The target, riboflavin synthase from Mesangiospermae: MGGHFVQGHVDSTGEIVSMVPEGDSLWVKVRAPKELMRFVVPKGFIAVDGTSLTVVSVDDEDSCFDFMMVEYTQRKVVIAMKKVGEKVNLEVDILGKYVERLIKGG
The starting binder, an antibody fragment with one heavy and one light variable chain, each numbered sequentially from its own first residue: VH: QVHLVQSGAEVKKPGASVKVSCKASGYTFTDDYLHWVRQAPGQRLEWMGWINLKDGYTRYSQKFQDRVTITRDTSASTAYMELSSLRSEDTAVYYCALEYDDEEIRALAIWGQGTMVTVSS VL: DIVMTQSPDSLAVSLGERATINCKSSQNLYLSLIKKNRLAWYQQKPGQPPKLLFYWASTRASGVPDRFSGSGSGTDFTLTISSLQAEDVAVYYCHQDMFGLPTFGGGTKVEIK

A model of the two together, with the target as the first chain:
């Protein structure tokens, strides 16, 4: 299983900032709402348009994260067909939400 | 079938604005893209921008981004392109064109008839 | 911006002969994640809007005659008319649509010799 449990519960939308091909892979950078960025960490997971993707780097100043798509699947075709500037649905890893609740005494 | 019908020809003076409409019939606005493309007499096709018909998000060519505004009215099934601060170089035919958001066809499949905009003193 | 370069700018071809139009992009248009080239061809006859001929470089649009074919991949693409007919007199444009910032080639005018 590559990824996290995707519940289909959209947390927010983000904006595609760049899409850059590199050989057979595609680098995608997304700007997310600032309040979601605390759940976004390198090597962690985030669902983008329902596809679980591994976060490569995070830029907290610009509120951006990027990921690299390396294999053809029907789910990744949705993202690869998108345009720069287009909105995407974001769902953060539910484990991060549970950890936050536990740390805050919940 | 889907048809795009544009507003009629316009004659404008330098410094004015023009707003061209593009009405879609046989089609309900959804998560597709409507593009505006212009062509000066004897010149190549030039992309100006697109609008996502569902959410109204726009993307403009760098050349036009300071002067062009693309909008839509979902209830009227109509998109609009407004070009401001007109110059003689803006004399062209302006086309709207529809791109469906699907895996089968990602191209400008349906074109309007074009609207001639003439800018002269 | 991705620059699309067409050659020749114009060509004159005898009726029934082959016409070949080339298009070169400044960047690779093949996207392996979708296994497609983001290239289209349009035909524009005098006084008419453009008409889609091919998308994905080689996929024929509805109603396009069999004498037209699209080929190529990556940065080099070709539109071929195997046997030119009078109604094929037009300007032909290639067009890329990588990531929502499309550009057109300069066009190739096809005339009867």
């Amino acid at each position: 299983m590559g990824g996290h449990f995707v519940q289909g519960h959209v947390d927010s939308t983000g904006e595609i900032v760049s899409m850059v091909p590199e050989g057979d892979s595609l680098w995608v950078k997304v700007r997310a709402p600032k309040e979601l960025m605390r759940f976004v960490v390198p090597k962690g997971f985030i669902a983008v348009d329902g596809t679980s993707l591994t976060v490569v780097s995070v830029d907290d100043e610009d509120s951006c994260f990027d990921f690299m798509m390396v294999e053809y699947t029907q789910r990744k075709v949705v993202i690869a067909m998108k345009k720069v500037g287009e909105k995407v649905n974001l769902e953060v890893d539910i484990l991060g939400k549970y950890v936050e609740r536990l740390i805050k005494g919940g | 079938q889907v048809h795009l019908v544009q507003s009629g020809a316009e004659v404008k003076k330098p410094g004015a604005s023009v707003k061209v409409s593009c009405k879609a019939s046989g089609y309900t606005f959804t998560d597709d893209y409507l593009h505006w493309v212009r062509q000066a007499p004897g010149q190549r096709l030039e992309w100006m921008g697109w609008i996502n018909l569902k959410d109204g998000y726009t993307r403009y060519s760098q050349k036009f981004q300071d002067r062009v505004t693309i909008t839509r009215d979902t209830s009227a099934s109509t998109a609009y392109m407004e070009l401001s601060s007109l110059r003689s170089e803006d004399t062209a035919v302006y086309y709207c064109a529809l791109e469906y958001d699907d895996e089968e066809i990602r191209a400008l499949a349906i074109w309007g008839q074009g609207t001639m905009v003439t800018v002269s003193s | 911006d991705i620059v699309m370069t067409q050659s020749p700018d114009s060509l004159a071809v005898s009726l029934g002969e082959r016409a070949t139009i080339n298009c070169k992009s400044s960047q690779n248009l093949y996207l392996s994640l979708i296994k497609k080239n983001r290239l289209a061809w349009y035909q524009q006859k005098p006084g008419q809007p453009p008409k889609l001929l091919f998308y994905w470089a080689s996929t024929r649009a509805s109603g396009v005659p069999d004498r037209f074919s699209g080929s190529g991949s990556g940065t080099d693409f070709t539109l071929t008319i195997s046997s030119l007919q009078a109604e094929d007199v037009a300007v032909y444009y290639c067009h890329q649509d990588m990531f929502g910032l499309p550009t057109f080639g300069g066009g190739t005018k096809v005339e009867i010799k």
Nobody has made or tested any binder described here; the structures are computed, and every effect on binding is a prediction.

In trial 1, what heavy Tyr33Leu did, basically, was sharply reduce predicted binding, so the starting design remained the current lead. Tyr33 lies in the first heavy-chain loop, where its ring rested on target Lys83 and it hydrogen-bonded to target Glu86. With leucine the model gave no trustworthy placement of the binder, so no new contacts can be read. A likely reason is that leucine, though greasy, has neither an aromatic ring nor a polar group to offer this charged pair.

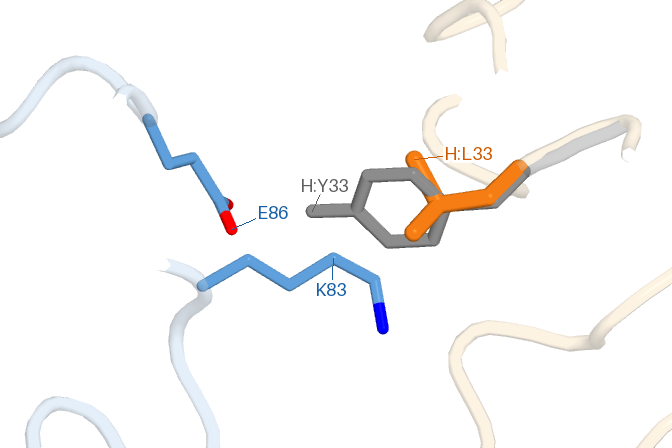
Heavy Tyr33Leu laid onto the earlier design's pose, with the old side chain in gray, the new one in orange, and target Lys83 and Glu86 in blue. Each close-up shows one of several predicted models, with close polar atoms joined by dashes; the discussion ignores those that don't recur across predictions.

Trial 2 was tagged light Phe99Trp; the binder was now predicted to bind the target much less readily, and the current lead was kept. Phe99, in the third light-chain loop, had packed against target Met19, Pro21 and Leu26, while its backbone hydrogen-bonded to the backbone of target Val84. The tryptophan version had no dependable pose. Both residues are aromatic and largely hydrophobic, so the probable difficulty was size: tryptophan is bulkier and may not fit the space that phenylalanine filled.

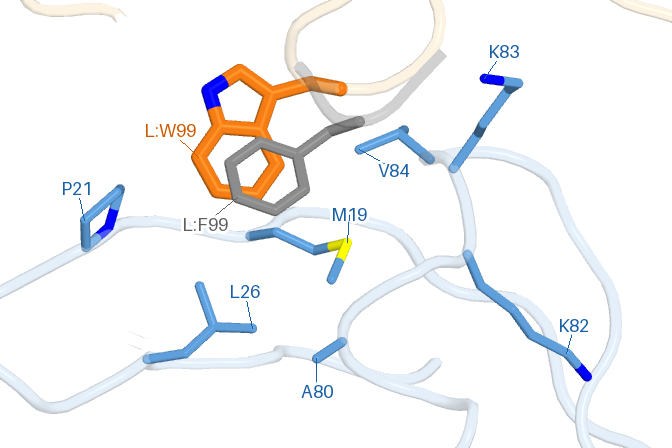
Close-up of light Phe99Trp with target residues including Met19, Pro21, Leu26 and Val84.

Following heavy Tyr57Gln in trial 3, this binder was predicted to bind the target more tightly than the current lead. The replacement was carried forward, making a new lead with Gln57. Tyr57, in the second heavy-chain loop, had hydrogen-bonded to target Glu15 and packed on target Gly85. Gln57 made only light contact with target Gly85, Glu86 and Lys87. On paper that is a loss, so the contacts do not explain the predicted gain.

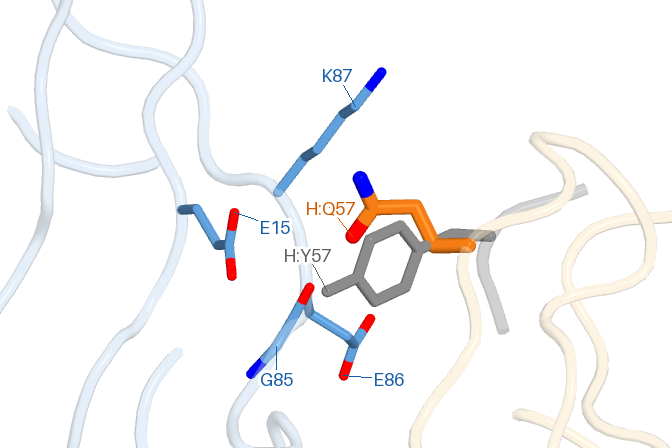
Close-up of heavy Tyr57Gln with target Glu15, Gly85, Glu86 and Lys87.

In trial 4, the light Leu33Ile form of the binder was predicted to grip the target about as tightly as the current lead, which stayed in place. Leu33, in the first light-chain loop, packed on target Leu26, Met69, Glu71 and Ala80. Isoleucine kept Met69, Glu71 and Ala80, gave up Leu26, and added Val70 and Lys76. The two side chains are similar in size and equally nonpolar, which probably explains why so little changed.

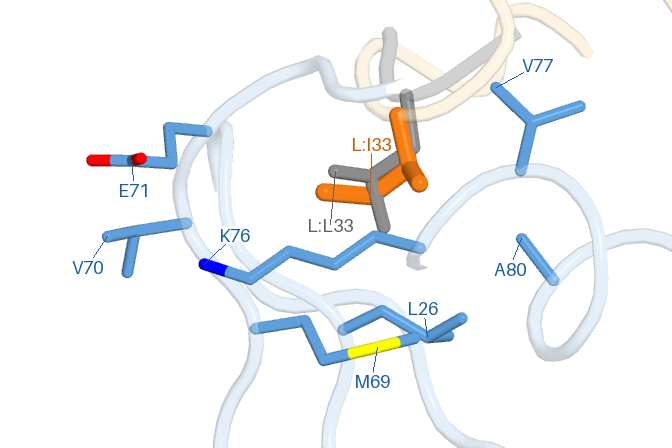
Close-up of light Leu33Ile with target residues including Leu26, Met69, Val70, Glu71, Lys76 and Ala80.

Regarding the target, the heavy Tyr33Lys variant of trial 5 was predicted to be a much worse binder than the current lead, and it was set aside. In the lead, Tyr33 packed on both target Lys83 and target Glu86 and kept its hydrogen bond to Glu86. Lysine could in principle pair with the glutamate, but no reliable pose emerged to show it doing so. Lysine lacks an aromatic ring, and that loss may have mattered more than the added charge.

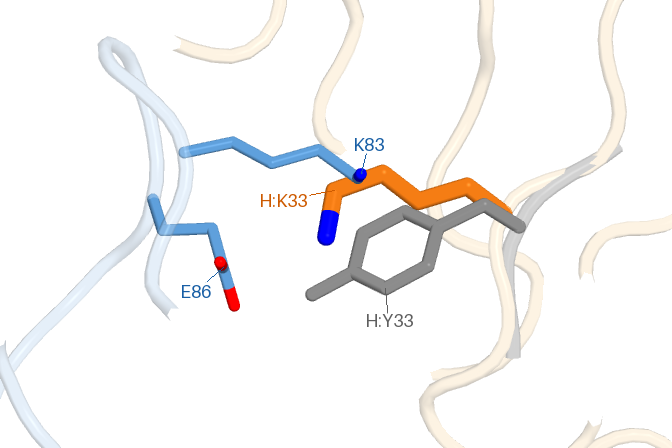
Heavy Tyr33Lys laid onto the earlier design's pose, with target Lys83 and Glu86.

What heavy Tyr33Leu did in trial 6, basically, was reduce predicted binding by a wide margin once more, this time in the lead carrying Gln57. That lead was retained. The contacts at stake were again those of Tyr33 with target Lys83 and Glu86, and again the leucine variant could not be placed with confidence. The change at position 57 had evidently not made leucine acceptable here, which fits the idea that this spot needs more than greasy bulk.

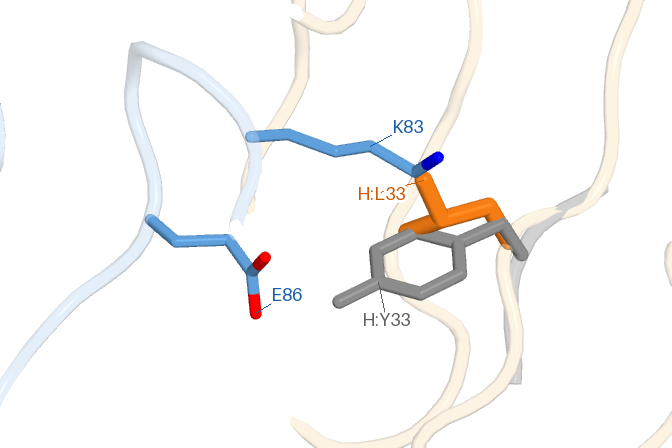
Heavy Tyr33Leu laid onto the pose of the design carrying Gln57, with target Lys83 and Glu86.

Trial 7 was tagged light Leu33Met; the binder was now predicted to bind the target about as readily as before, and the current lead did not change. Methionine kept leucine's packing on target Met69, Glu71 and Ala80, lost Leu26 and picked up Lys76. Like isoleucine in trial 4, it is a nonpolar side chain of moderate size, and the surface appeared to tolerate the different shape.

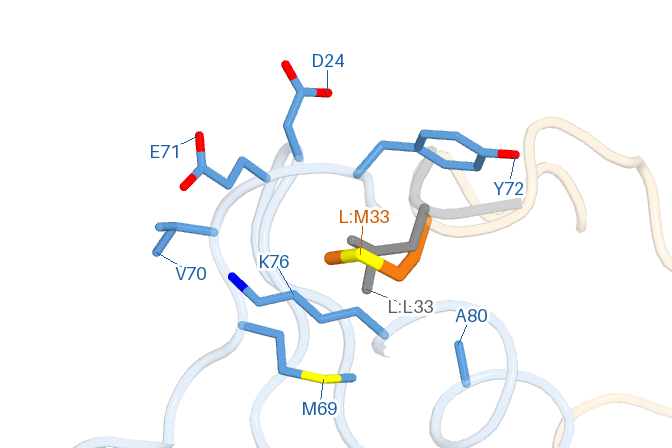
Close-up of light Leu33Met with target residues including Met69, Glu71, Lys76 and Ala80.

Following light Leu31Ile in trial 8, this binder was predicted to bind the target less tightly, and the current lead stood. Leu31, in the first light-chain loop, had made only slight contact with target Ala80; Ile31 packed on target Pro21 instead. Elsewhere, light Asp97 gained a salt bridge with target Lys83, while heavy Arg59 lost its hydrogen bond to the backbone of target Val84. With gains and losses mixed in this way, the contacts do not settle why the prediction fell.

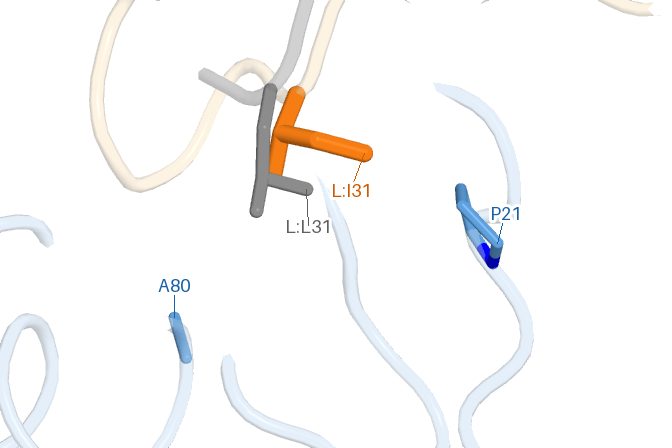
Close-up of light Leu31Ile with target Pro21 and Ala80.

In trial 9, the heavy Tyr33Asn form of the binder was predicted to grip the target far less tightly, so Tyr33 stayed in the lead. Asparagine is polar and able to hydrogen-bond, yet this model also failed to yield a believable pose against target Lys83 and Glu86. The likely shortfall is that asparagine is small and has no ring to cover the lysine as tyrosine did.

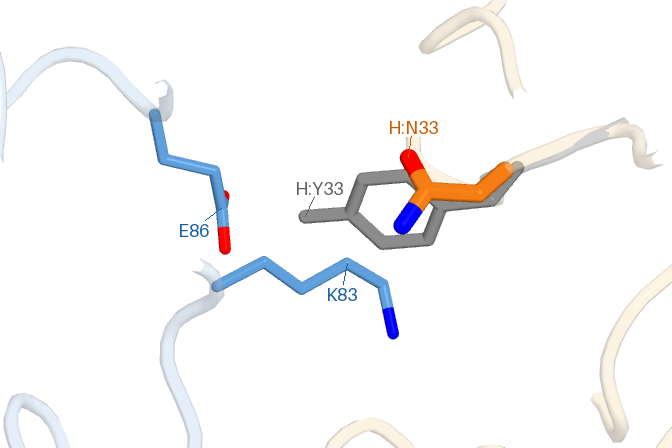
Heavy Tyr33Asn laid onto the earlier design's pose, with target Lys83 and Glu86.

Regarding the target, the heavy Tyr33His variant of trial 10 was predicted to be about as good a binder as the current lead, which was not replaced. Histidine still packed on target Lys83 and still hydrogen-bonded to target Glu86, though the packing on Glu86 was no longer seen. Histidine is both aromatic and polar, the combination that leucine, lysine and asparagine each lack, and this probably accounts for the difference.

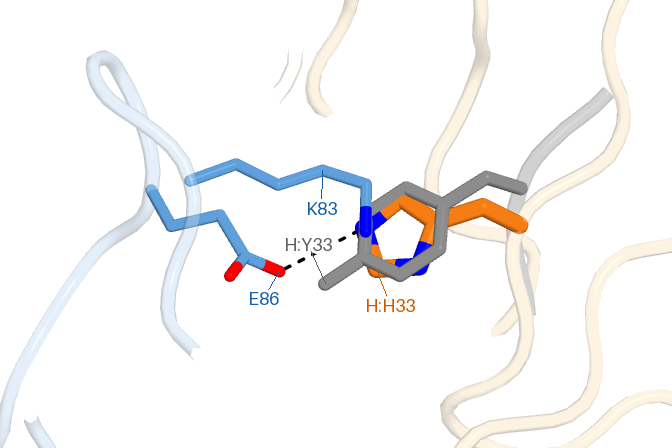
Close-up of heavy Tyr33His with target Lys83 and Glu86.

What heavy Glu103Asp did in trial 11, basically, was leave predicted binding about as it was, and the current lead kept its glutamate. Position 103 is in the third heavy-chain loop, at the fringe of the contact. Both the glutamate and the aspartate only brushed target Met81. The replacement preserved the negative charge and shortened the side chain slightly, so a small effect is what one would expect.

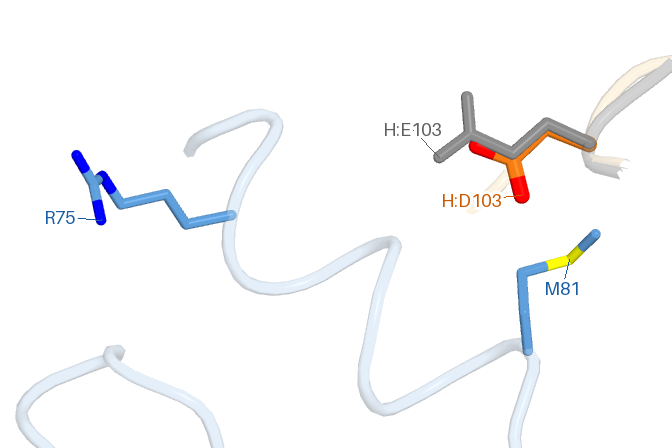
Close-up of heavy Glu103Asp with target Arg75 and Met81.

Trial 12 was tagged heavy Arg106Tyr; the binder was now predicted to bind the target far less readily, and the arginine was kept. Arg106, also in the third heavy-chain loop, packed on target Met81 and hydrogen-bonded to its backbone, despite sitting near the like charge of target Lys83. The tyrosine model offered no pose worth trusting. Tyrosine removes the charge clash, but it is also less flexible than arginine and probably could not replace its hold on Met81.

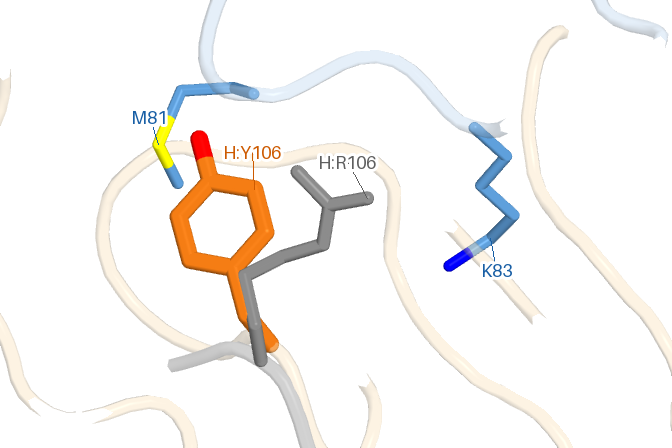
Close-up of heavy Arg106Tyr with target Met81 and Lys83.

Following heavy Trp50Gly in trial 13, this binder was predicted to bind the target much less tightly, and the current lead was unchanged. Trp50, in the second heavy-chain loop, had laid its large ring system against target Lys83. Glycine has no side chain beyond a hydrogen, and the interface could no longer be modelled with confidence. The simplest inference is that removing so much aromatic surface left a hole beside the lysine.

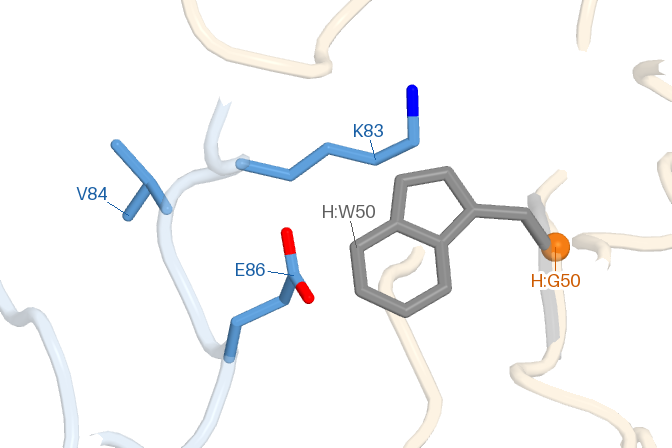
Heavy Trp50Gly laid onto the earlier design's pose, with target Lys83, Val84 and Glu86.

In trial 14, the heavy Arg59Thr form of the binder was predicted to grip the target more tightly. It became the current lead, now carrying both Gln57 and Thr59. Arg59, in the second heavy-chain loop, had packed on target Val84 and hydrogen-bonded to its backbone. Threonine kept the hydrogen bond without the packing, and light Leu101 now packed on Val84. Perhaps the smaller threonine made room for this hydrophobic contact.

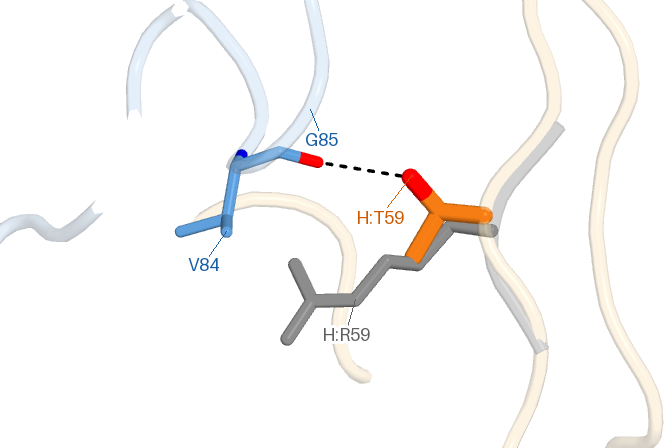
Close-up of heavy Arg59Thr with target Val84 and Gly85.

Regarding the target, the light Phe99Trp variant of trial 15 was predicted to be a far worse binder than the current lead, and Phe99 was retained. The phenylalanine still packed on target Met19, Pro21 and Leu26, with its backbone bonded to that of Val84. Tryptophan again left the model without a credible pose, even alongside Gln57 and Thr59. Excess bulk remains the likeliest explanation.

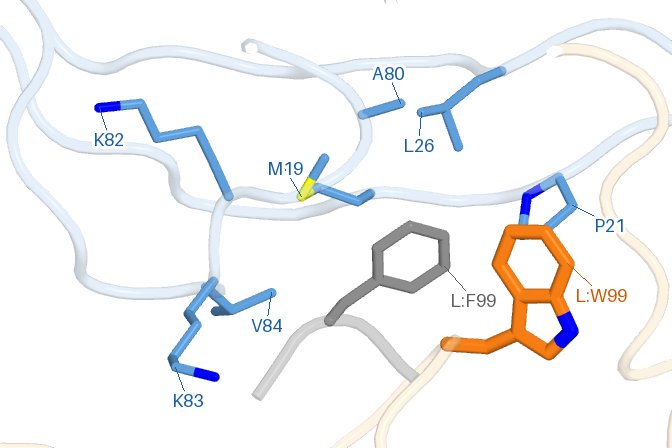
Light Phe99Trp laid onto the earlier design's pose, with target residues including Met19, Pro21, Leu26 and Val84.

What light Ser32Arg did in trial 16, basically, was leave predicted binding about where it stood, so the current lead kept its serine. Ser32, in the first light-chain loop, packed on target Asp24 and hydrogen-bonded to it. Arginine kept the packing, formed a salt bridge with Asp24 and added a hydrogen bond to the backbone of target Val70. Those contacts look richer, and they do not explain why no gain was predicted.

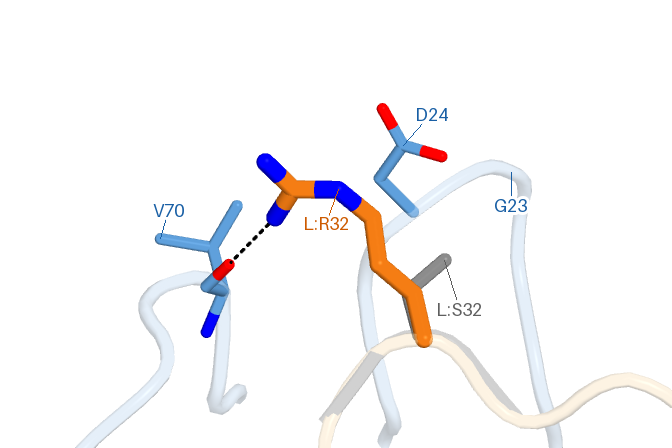
Close-up of light Ser32Arg with target Gly23, Asp24 and Val70.

The best design overall was therefore the lead from trial 14, which differs from the start by heavy Tyr57Gln and Arg59Thr. It was predicted to bind far better than the starting design, with moderate confidence in its modelled interface: VH: QVHLVQSGAEVKKPGASVKVSCKASGYTFTDDYLHWVRQAPGQRLEWMGWINLKDGQTTYSQKFQDRVTITRDTSASTAYMELSSLRSEDTAVYYCALEYDDEEIRALAIWGQGTMVTVSS VL: DIVMTQSPDSLAVSLGERATINCKSSQNLYLSLIKKNRLAWYQQKPGQPPKLLFYWASTRASGVPDRFSGSGSGTDFTLTISSLQAEDVAVYYCHQDMFGLPTFGGGTKVEIK

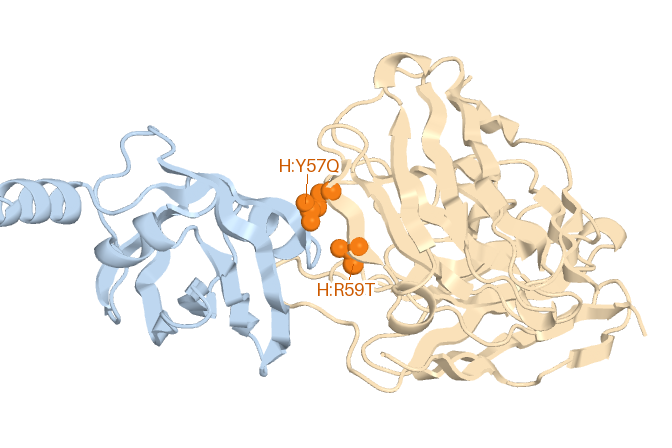
The whole final complex, with the target in pale blue, the binder in pale orange, and the side chains that differ from the start as orange spheres.

What does this target want from a binder? The predictions favor an aromatic side chain that can also hydrogen-bond at heavy position 33, facing target Lys83 and Glu86. Tyrosine and histidine served about equally, while leucine, lysine and asparagine fell far behind. They also favor keeping Trp50 against Lys83 and Arg106 on Met81, although only one alternative was tried at each.

On the light chain, position 99 calls for phenylalanine beside target Met19, Pro21 and Leu26; tryptophan is best avoided there. Position 33 accepts leucine, isoleucine or methionine, so a medium-sized nonpolar side chain seems sufficient. At position 31, leucine was preferred to isoleucine, for reasons that remain unclear.

In the second heavy-chain loop, the predictions favor glutamine over tyrosine at 57 and threonine over arginine at 59. In the final model, Gln57 hydrogen-bonds to the backbone of target Gly85 and Thr59 to that of Val84, which suggests that modest polar side chains suit this edge. Finally, extra contacts are no guarantee of a gain: arginine at light position 32 added a salt bridge and was predicted to do no better than serine.